# Substitutions in a nanobody modelled against an Amycolatopsis SH3 domain-containing protein

The starting design was a 117-residue nanobody set against an SH3 domain-containing protein from Amycolatopsis, with its CDR2 and CDR3 loops supplying most of the interface. All structures and outcomes described here were computed, and none was measured.

Target sequence: MDCSHPHSNKDSASGRTTTVLRYRTGPQNNCTALGQAARGTLIYYHCWTSGESVGGVSTWTWGRVAGTQHEGWFSDKYLDDGGSTKKC

Starting nanobody: QVQLQESGGGLVQPGGSLRLSCAASGSTSSISIMGWYRQAPGKQRELVAAIKINGSTDYADSVKGRFTISRDNAKNTVYLQMNSLKPEDTAVYYCTARTATEGIEYWGQGTQVTVSS

A model of the two together, with the target as the first chain:
Amino acid sequence: MDCSHPHSNKDSASGRTTTVLRYRTGPQNNCTALGQAARGTLIYYHCWTSGESVGGVSTWTWGRVAGTQHEGWFSDKYLDDGGSTKKC
Amino acid sequence: QVQLQESGGGLVQPGGSLRLSCAASGSTSSISIMGWYRQAPGKQRELVAAIKINGSTDYADSVKGRFTISRDNAKNTVYLQMNSLKPEDTAVYYCTARTATEGIEYWGQGTQVTVSS
């Protein structure tokens, strides 16, 4: 279980959350939540990796909540475009 | 479990056009993102274009306005229309597909595009 998975800012794309969505220290639901984004929140993507399967989706994106300095791992299940295209 | 078949590469003069095609087969139901990468001799692979699950697209700055990616979801096929080709576009072009359920990115064998005066 890796709640400190490496990441780097490789992507210039963004997407929106499809639900209220916690972002975490690692790409797994048992990792500490760093915060929570409301439905429809714009997330600036950095990169993606494999992690815990959520609703049949096992990819996660590290990103920053628009308008803030808050960053974390978001399950790609709840990103409207499926997350980052750049592997971490 | 996903196989990618590329076609459409070849030799073309500067200013010309090519259309690349890539058909996905096998376990295709969870494909979330399809795209094209390219690699020129002595350079790293770079993303050229991607089309995401909601239809949004991402392009390398060097190809914006010249290349267009599109996807036929019913056929699990992605296309890259390449217009106004330049010698700098010479590379092997690779089709890619990422599966949501596995978190694996699959790659085709590549197709050569050569732009030569």

Numbering runs sequentially along each chain, without an antibody scheme. In CDR3, the binder's Arg98 lay against the target's Trp48, formed a salt bridge with its Asp76 and hydrogen-bonded to the backbone of its Gly82 and Ser84. The backbone of binder residues 100 to 103 hydrogen-bonded to target Ser58. CDR2 gathered around target Asp81, while the binder's Ile33 and Ala50 met target Thr85 and its Leu47 met target Lys86. Each round began from the best design so far, called the baseline.

## Round 1: Ser56 to Tyr, Asp58 to Gly, Gly103 to Met

This variant was expected to bind far less tightly than the baseline, and it could not be placed reliably. The binder's Ser56 had grazed target Asp81, its Asp58 had sat near the like-charged target Asp11, and its Gly103 backbone had bonded to target Ser50 and Ser58. Methionine may have crowded that close approach.

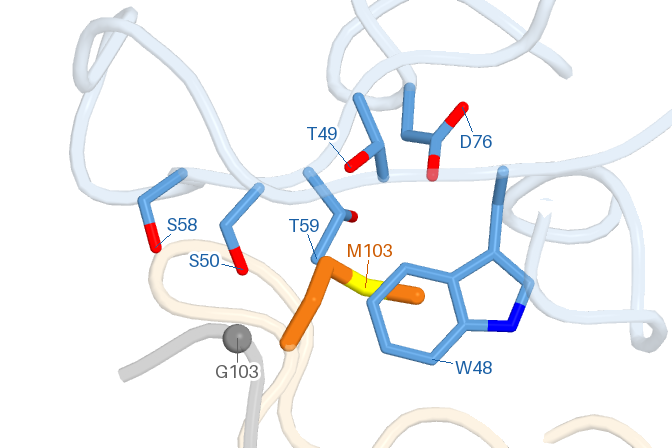
Gly103 to Met overlaid on the baseline pose near target Ser50 and Ser58, with the old side chain gray, the new one orange and target residues blue. The close-ups each come from a single predicted structure, whose polar contacts are dashed; the text counts only contacts that most of the models share.

## Round 2: Ile33 to Asn, Lys52 to Tyr, Gly103 to His

Introducing these substitutions brought a steep decline in predicted binding, with no dependable pose. The binder's Ile33 and Lys52 had both rested on target Thr85, and Lys52 had paired with target Asp81. Tyrosine cannot form that salt bridge, although the loss of Gly103 could equally have been responsible.

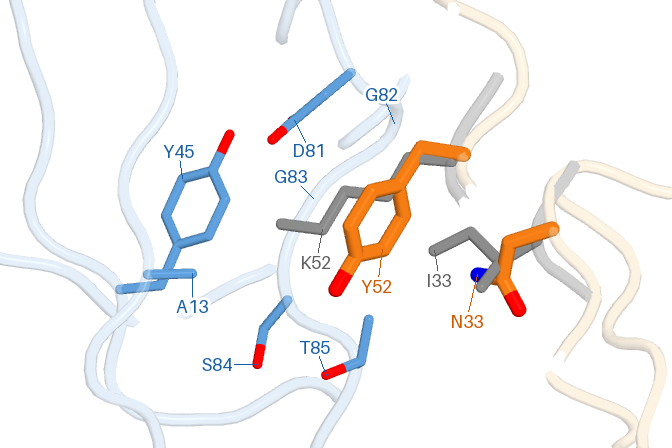
Lys52 to Tyr and Ile33 to Asn overlaid on the baseline pose near target Asp81 and Thr85.

## Round 3: Thr101 to Ser, Gly103 to Ser

With these substitutions, the complex was predicted to form far less readily. Both original residues had bonded through their backbones to target Ser58, and the variant's position was uncertain. Even a small side chain can matter in place of glycine, which permits backbone angles that strain other residues.

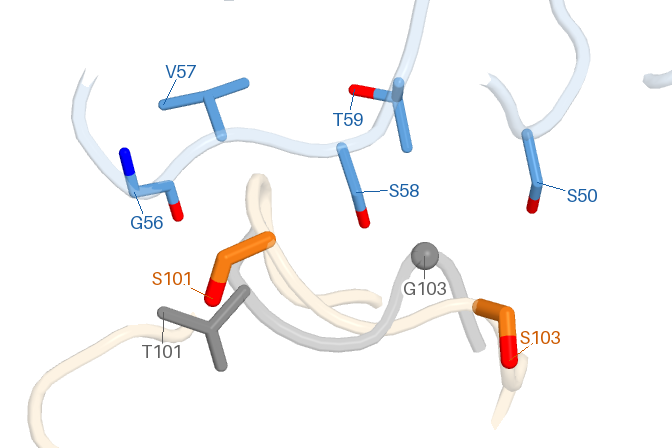
Gly103 to Ser and Thr101 to Ser overlaid on the baseline pose near target Ser50 and Ser58.

## Round 4: Ile53 to Leu, Asn54 to Arg, Arg98 to Val

These changes yielded a binder predicted to grip much less firmly, in no well-defined orientation. Its Ile53 had contacted target Asp81, and its Asn54 both Asp80 and Asp81. Valine at 98 lacks the charge and reach to engage target Asp76, which plausibly outweighed any benefit from an arginine near the other aspartates.

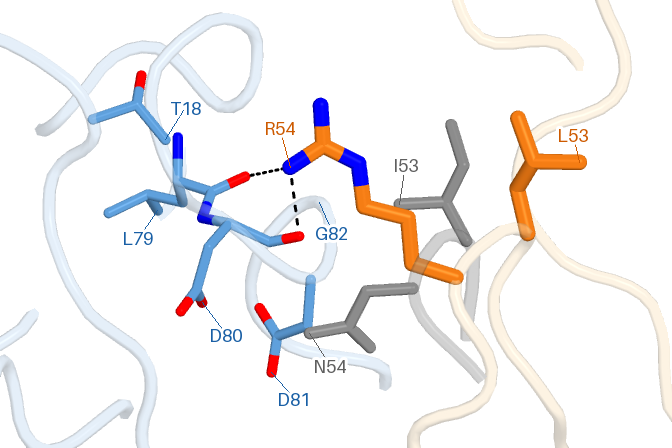
Asn54 to Arg and Ile53 to Leu near target Asp80 and Asp81.

## Round 5: Ala100 to Leu, Glu102 to His, Gly103 to Trp

In this variant, the modelled hold was far weaker, and no trustworthy arrangement emerged. All three original residues had offered backbone bonds to target Ser58, and Ala100 had also nestled against target Val57. The added bulk may have held the loop too far away.

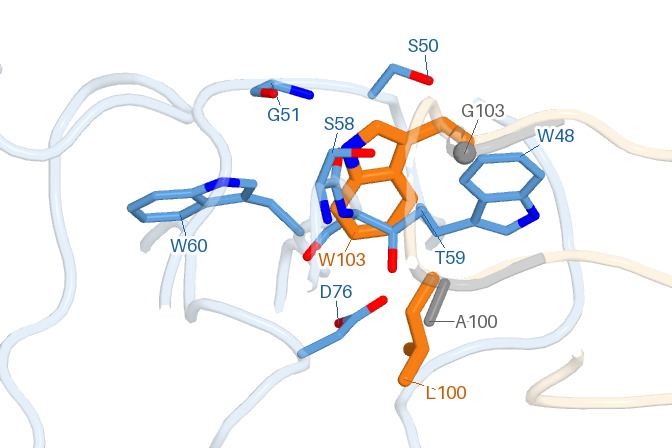
Gly103 to Trp and Ala100 to Leu overlaid on the baseline pose near target Trp48, Ser50 and Ser58.

## Round 6: Thr101 to Ser, Ile104 to Val

After these substitutions, the binder was predicted to hold on about as tightly as the baseline, which was retained. Ser101 kept the backbone bond to target Ser58, and neither residue at binder position 104 made lasting contact. Since Ser101 was tolerated here, Gly103 to Ser was the likely cause of the decline in round 3.

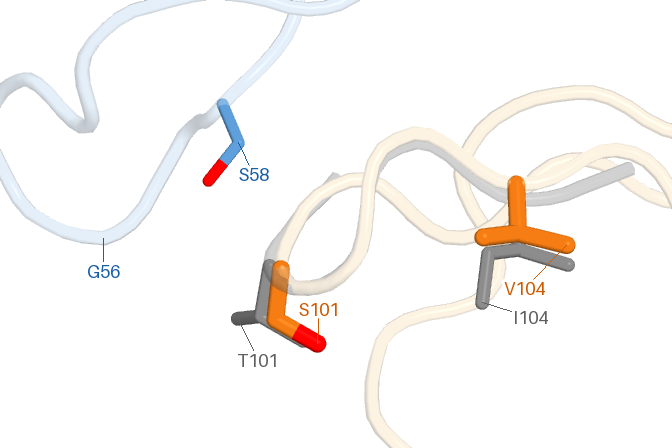
Thr101 to Ser and Ile104 to Val, with target Gly56 and Ser58.

## Round 7: Ile33 to Val, Thr101 to Glu, Gly103 to Glu

This variant was expected to bind much less tightly, and its pose was unresolved. Valine shortened the side chain that had met target Thr85, while two glutamates entered the stretch that had bonded to target Ser58. The result was consistent with a need for glycine at 103.

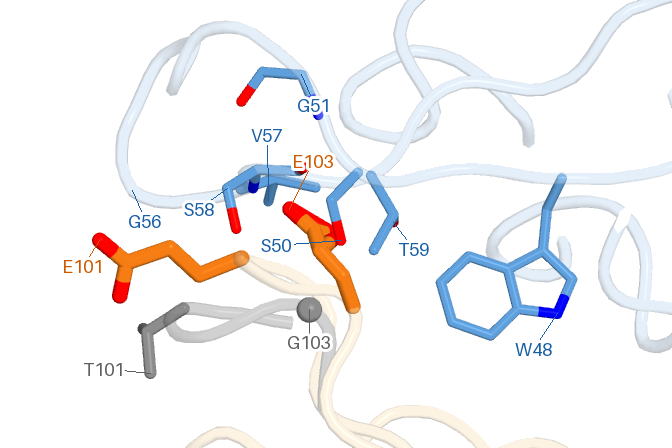
Gly103 to Glu and Thr101 to Glu overlaid on the baseline pose near target Ser50, Val57 and Ser58.

## Round 8: Arg98 to Trp, Glu102 to Thr

Introducing this pair produced a large fall in predicted binding and left the placement in doubt. The binder's Glu102 had bonded to target Ser58 through its backbone, which threonine could in principle also do. The likelier problem was tryptophan, which cannot replace Arg98's salt bridge with target Asp76.

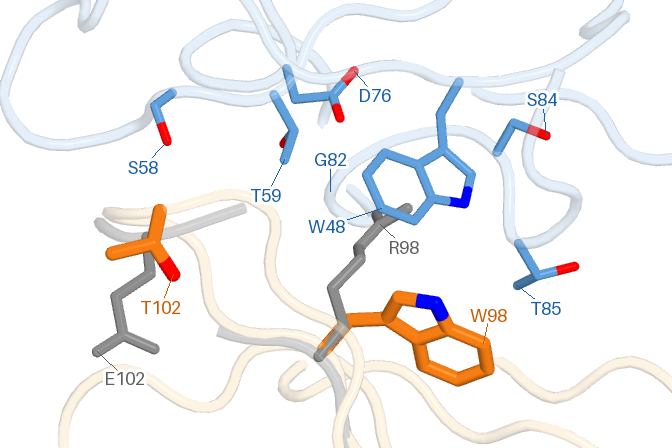
Arg98 to Trp and Glu102 to Thr overlaid on the baseline pose near target Trp48, Ser58 and Asp76.

## Round 9: Ile53 to Leu, Gly103 to Gln

Once these substitutions were made, the complex was predicted to form much less readily, without a credible geometry. Leucine was a conservative replacement beside target Asp81, so suspicion fell mainly on the glutamine, placed where glycine had approached target Ser50 and Ser58.

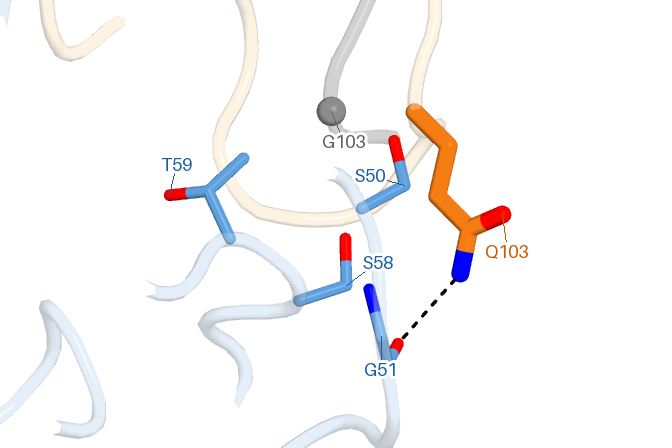
Gly103 to Gln near target Ser50, Gly51 and Ser58.

## Round 10: Ile33 to Gln, Asn54 to Arg, Thr99 to Leu

This combination yielded a far looser predicted grip and no reliable pose. The binder's Ile33 had leaned on target Thr85, Asn54 had met target Asp80 and Asp81, and Thr99 had only brushed target Thr59. Arginine might seem suited to the aspartates, but both variants carrying it had now fared poorly, each alongside other changes.

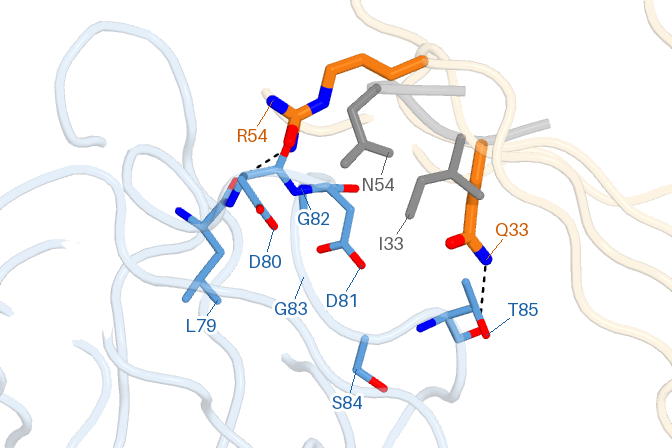
Asn54 to Arg and Ile33 to Gln near target Asp80, Asp81 and Thr85.

## Round 11: Ile53 to Arg, Asp58 to Asn, Thr101 to Lys

Here the computed hold was much weaker, and the binder's position could not be established. Asparagine removed a possible repulsion from target Asp11. However, long cationic side chains replaced the binder residues that had met target Asp81 and Ser58, and either may have fitted poorly.

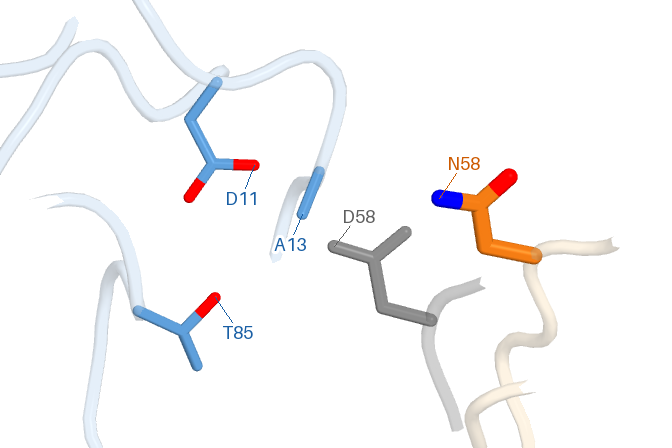
Asp58 to Asn near target Asp11, Ala13 and Thr85.

## Round 12: Ile53 to Lys, Ser56 to Leu, Asp58 to Arg

After these changes, the binder was predicted to hold on far more loosely, with no settled pose. Positive charges now occupied the positions that had faced target Asp81 and Asp11, and leucine replaced a serine at the margin. Matching charges was apparently not enough, and the earlier contacts did not explain why.

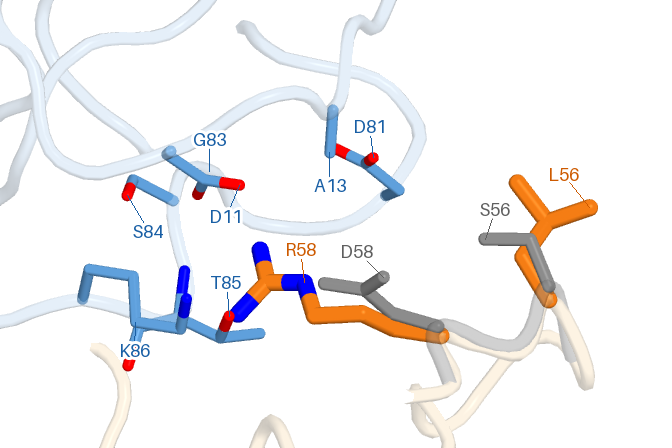
Asp58 to Arg and Ser56 to Leu overlaid on the baseline pose near target Asp11, Asp81 and Thr85.

## Round 13: Asn54 to Leu, Asp58 to Gly, Arg98 to Gly

This variant was expected to bind less tightly, though the decline was milder than the earlier ones. Its orientation was again uncertain. Glycine at 98 removed the side chain that had joined target Trp48, Asp76, Gly82 and Ser84, and leucine at 54 was a poor chemical match for the target's aspartates. Either could have outweighed relief near target Asp11.

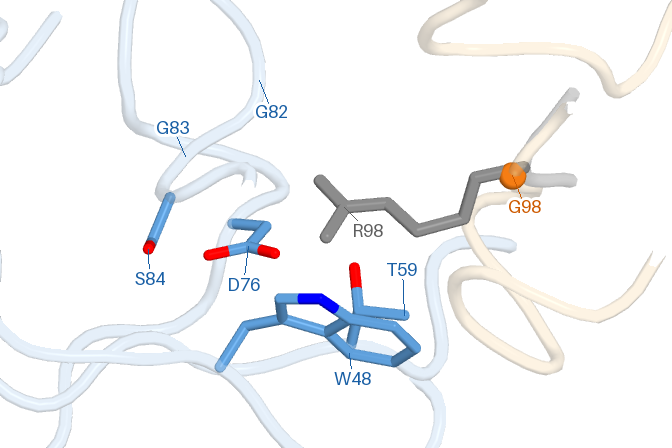
Arg98 to Gly overlaid on the baseline pose near target Trp48, Asp76, Gly82 and Ser84.

## Round 14: Ile33 to Tyr, Ile53 to Arg, Asp58 to Trp

Introducing these residues caused a sharp decline in predicted binding, and no convincing complex was obtained. Larger side chains replaced those near target Thr85, Asp81 and Asp11, respectively. Crowding was plausible, but could not be assigned to one position.

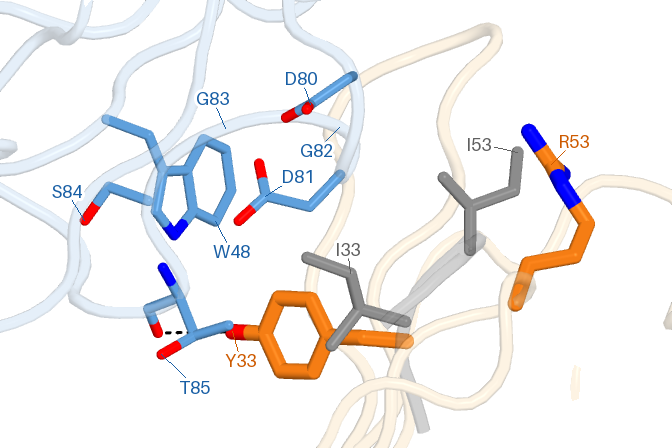
Ile33 to Tyr and Ile53 to Arg near target Asp81, Gly82 and Thr85.

## Round 15: Asp58 to Ile, Ala100 to Tyr

With this pair, the complex was predicted to form far less readily, and its geometry was indeterminate. The binder's Ala100 had lain against target Val57 while bonding backbone to backbone with target Ser58. A tyrosine ring may have prevented that closeness, although the isoleucine replacing the charge near target Asp11 could also have contributed.

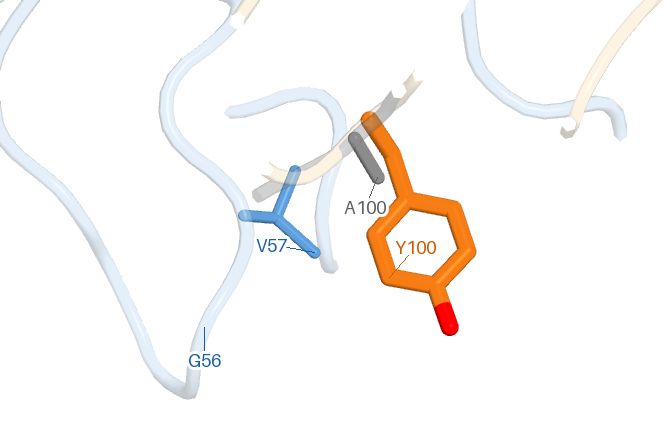
Ala100 to Tyr near target Gly56 and Val57.

## Round 16: Thr99 to Asn, Thr101 to Ser

These substitutions yielded a binder predicted to grip far more firmly, and it became the baseline. Ser101 preserved the backbone bond to target Ser58, Asn99 gave up the faint contact with target Thr59, and the binder's Ile53 gained contact with target Gly82. Ser101 had brought no gain in round 6, which pointed to Asn99 or the pairing. The contacts hardly explained so large a change, and a better-shaped loop was one possibility.

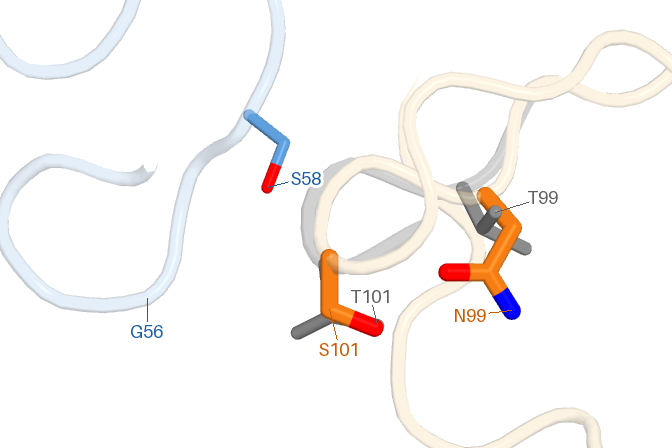
Thr101 to Ser and Thr99 to Asn, with target Gly56 and Ser58.

## Round 17: Ser56 to Thr, Arg98 to Lys, Glu105 to Asp

In this variant, the predicted hold was stronger than the new baseline's, and all three substitutions were kept. Lys98 retained arginine's contacts with target Trp48, Asp76, Gly82 and Ser84 and added target Thr59, suggesting that a long cationic side chain was what this site required. Thr56 still only skimmed target Asp81, and Asp105 lay against target Trp48 as glutamate had. The binder's Tyr37 gained contact with target Lys86, while its Ile53 lost target Gly82. No single substitution could be credited.

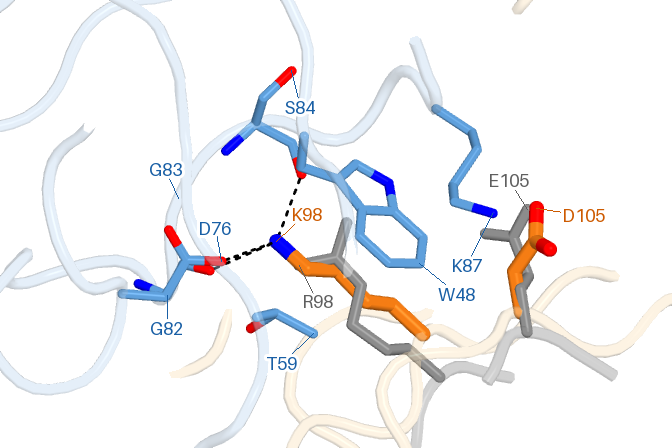
Arg98 to Lys and Glu105 to Asp near target Trp48, Thr59 and Asp76.

## The final design and what the target favored

The best design carried Ser56 to Thr, Arg98 to Lys, Thr99 to Asn, Thr101 to Ser and Glu105 to Asp. Its interface was modelled with confidence, and its predicted binding far exceeded that of the starting design.

Final nanobody: QVQLQESGGGLVQPGGSLRLSCAASGSTSSISIMGWYRQAPGKQRELVAAIKINGTTDYADSVKGRFTISRDNAKNTVYLQMNSLKPEDTAVYYCTAKNASEGIDYWGQGTQVTVSS

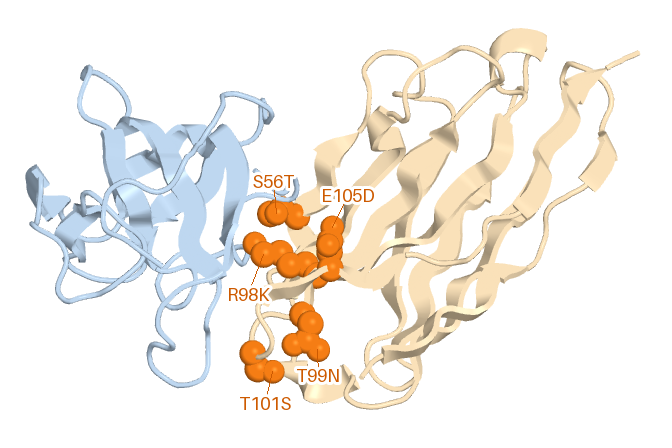
The whole final complex, with the target pale blue, the binder pale orange and the side chains that differ from the start as orange spheres.

The predictions favored a long, positive side chain at binder position 98, lying against target Trp48 and reaching target Asp76 and the backbone of target Gly82 and Ser84. They also favored small residues along target Ser58, namely Ala100, serine or threonine at 101, and especially Gly103, with Asn99 preceding them. The binder's Lys52, Ile53 and Asn54 supplied a salt bridge, packing and backbone-directed hydrogen bonds around target Asp80 and Asp81. Its Ile33, Tyr37 and Leu47 provided hydrophobic support at target Thr85 and Lys86.

Although most substitutions were tested only in combination, the predictions argued against any side chain at 103, bulk at 100, an uncharged residue at 98 and extra positive charge in CDR2. They also gave no support to replacing the binder's Asp58 merely because it lay near target Asp11.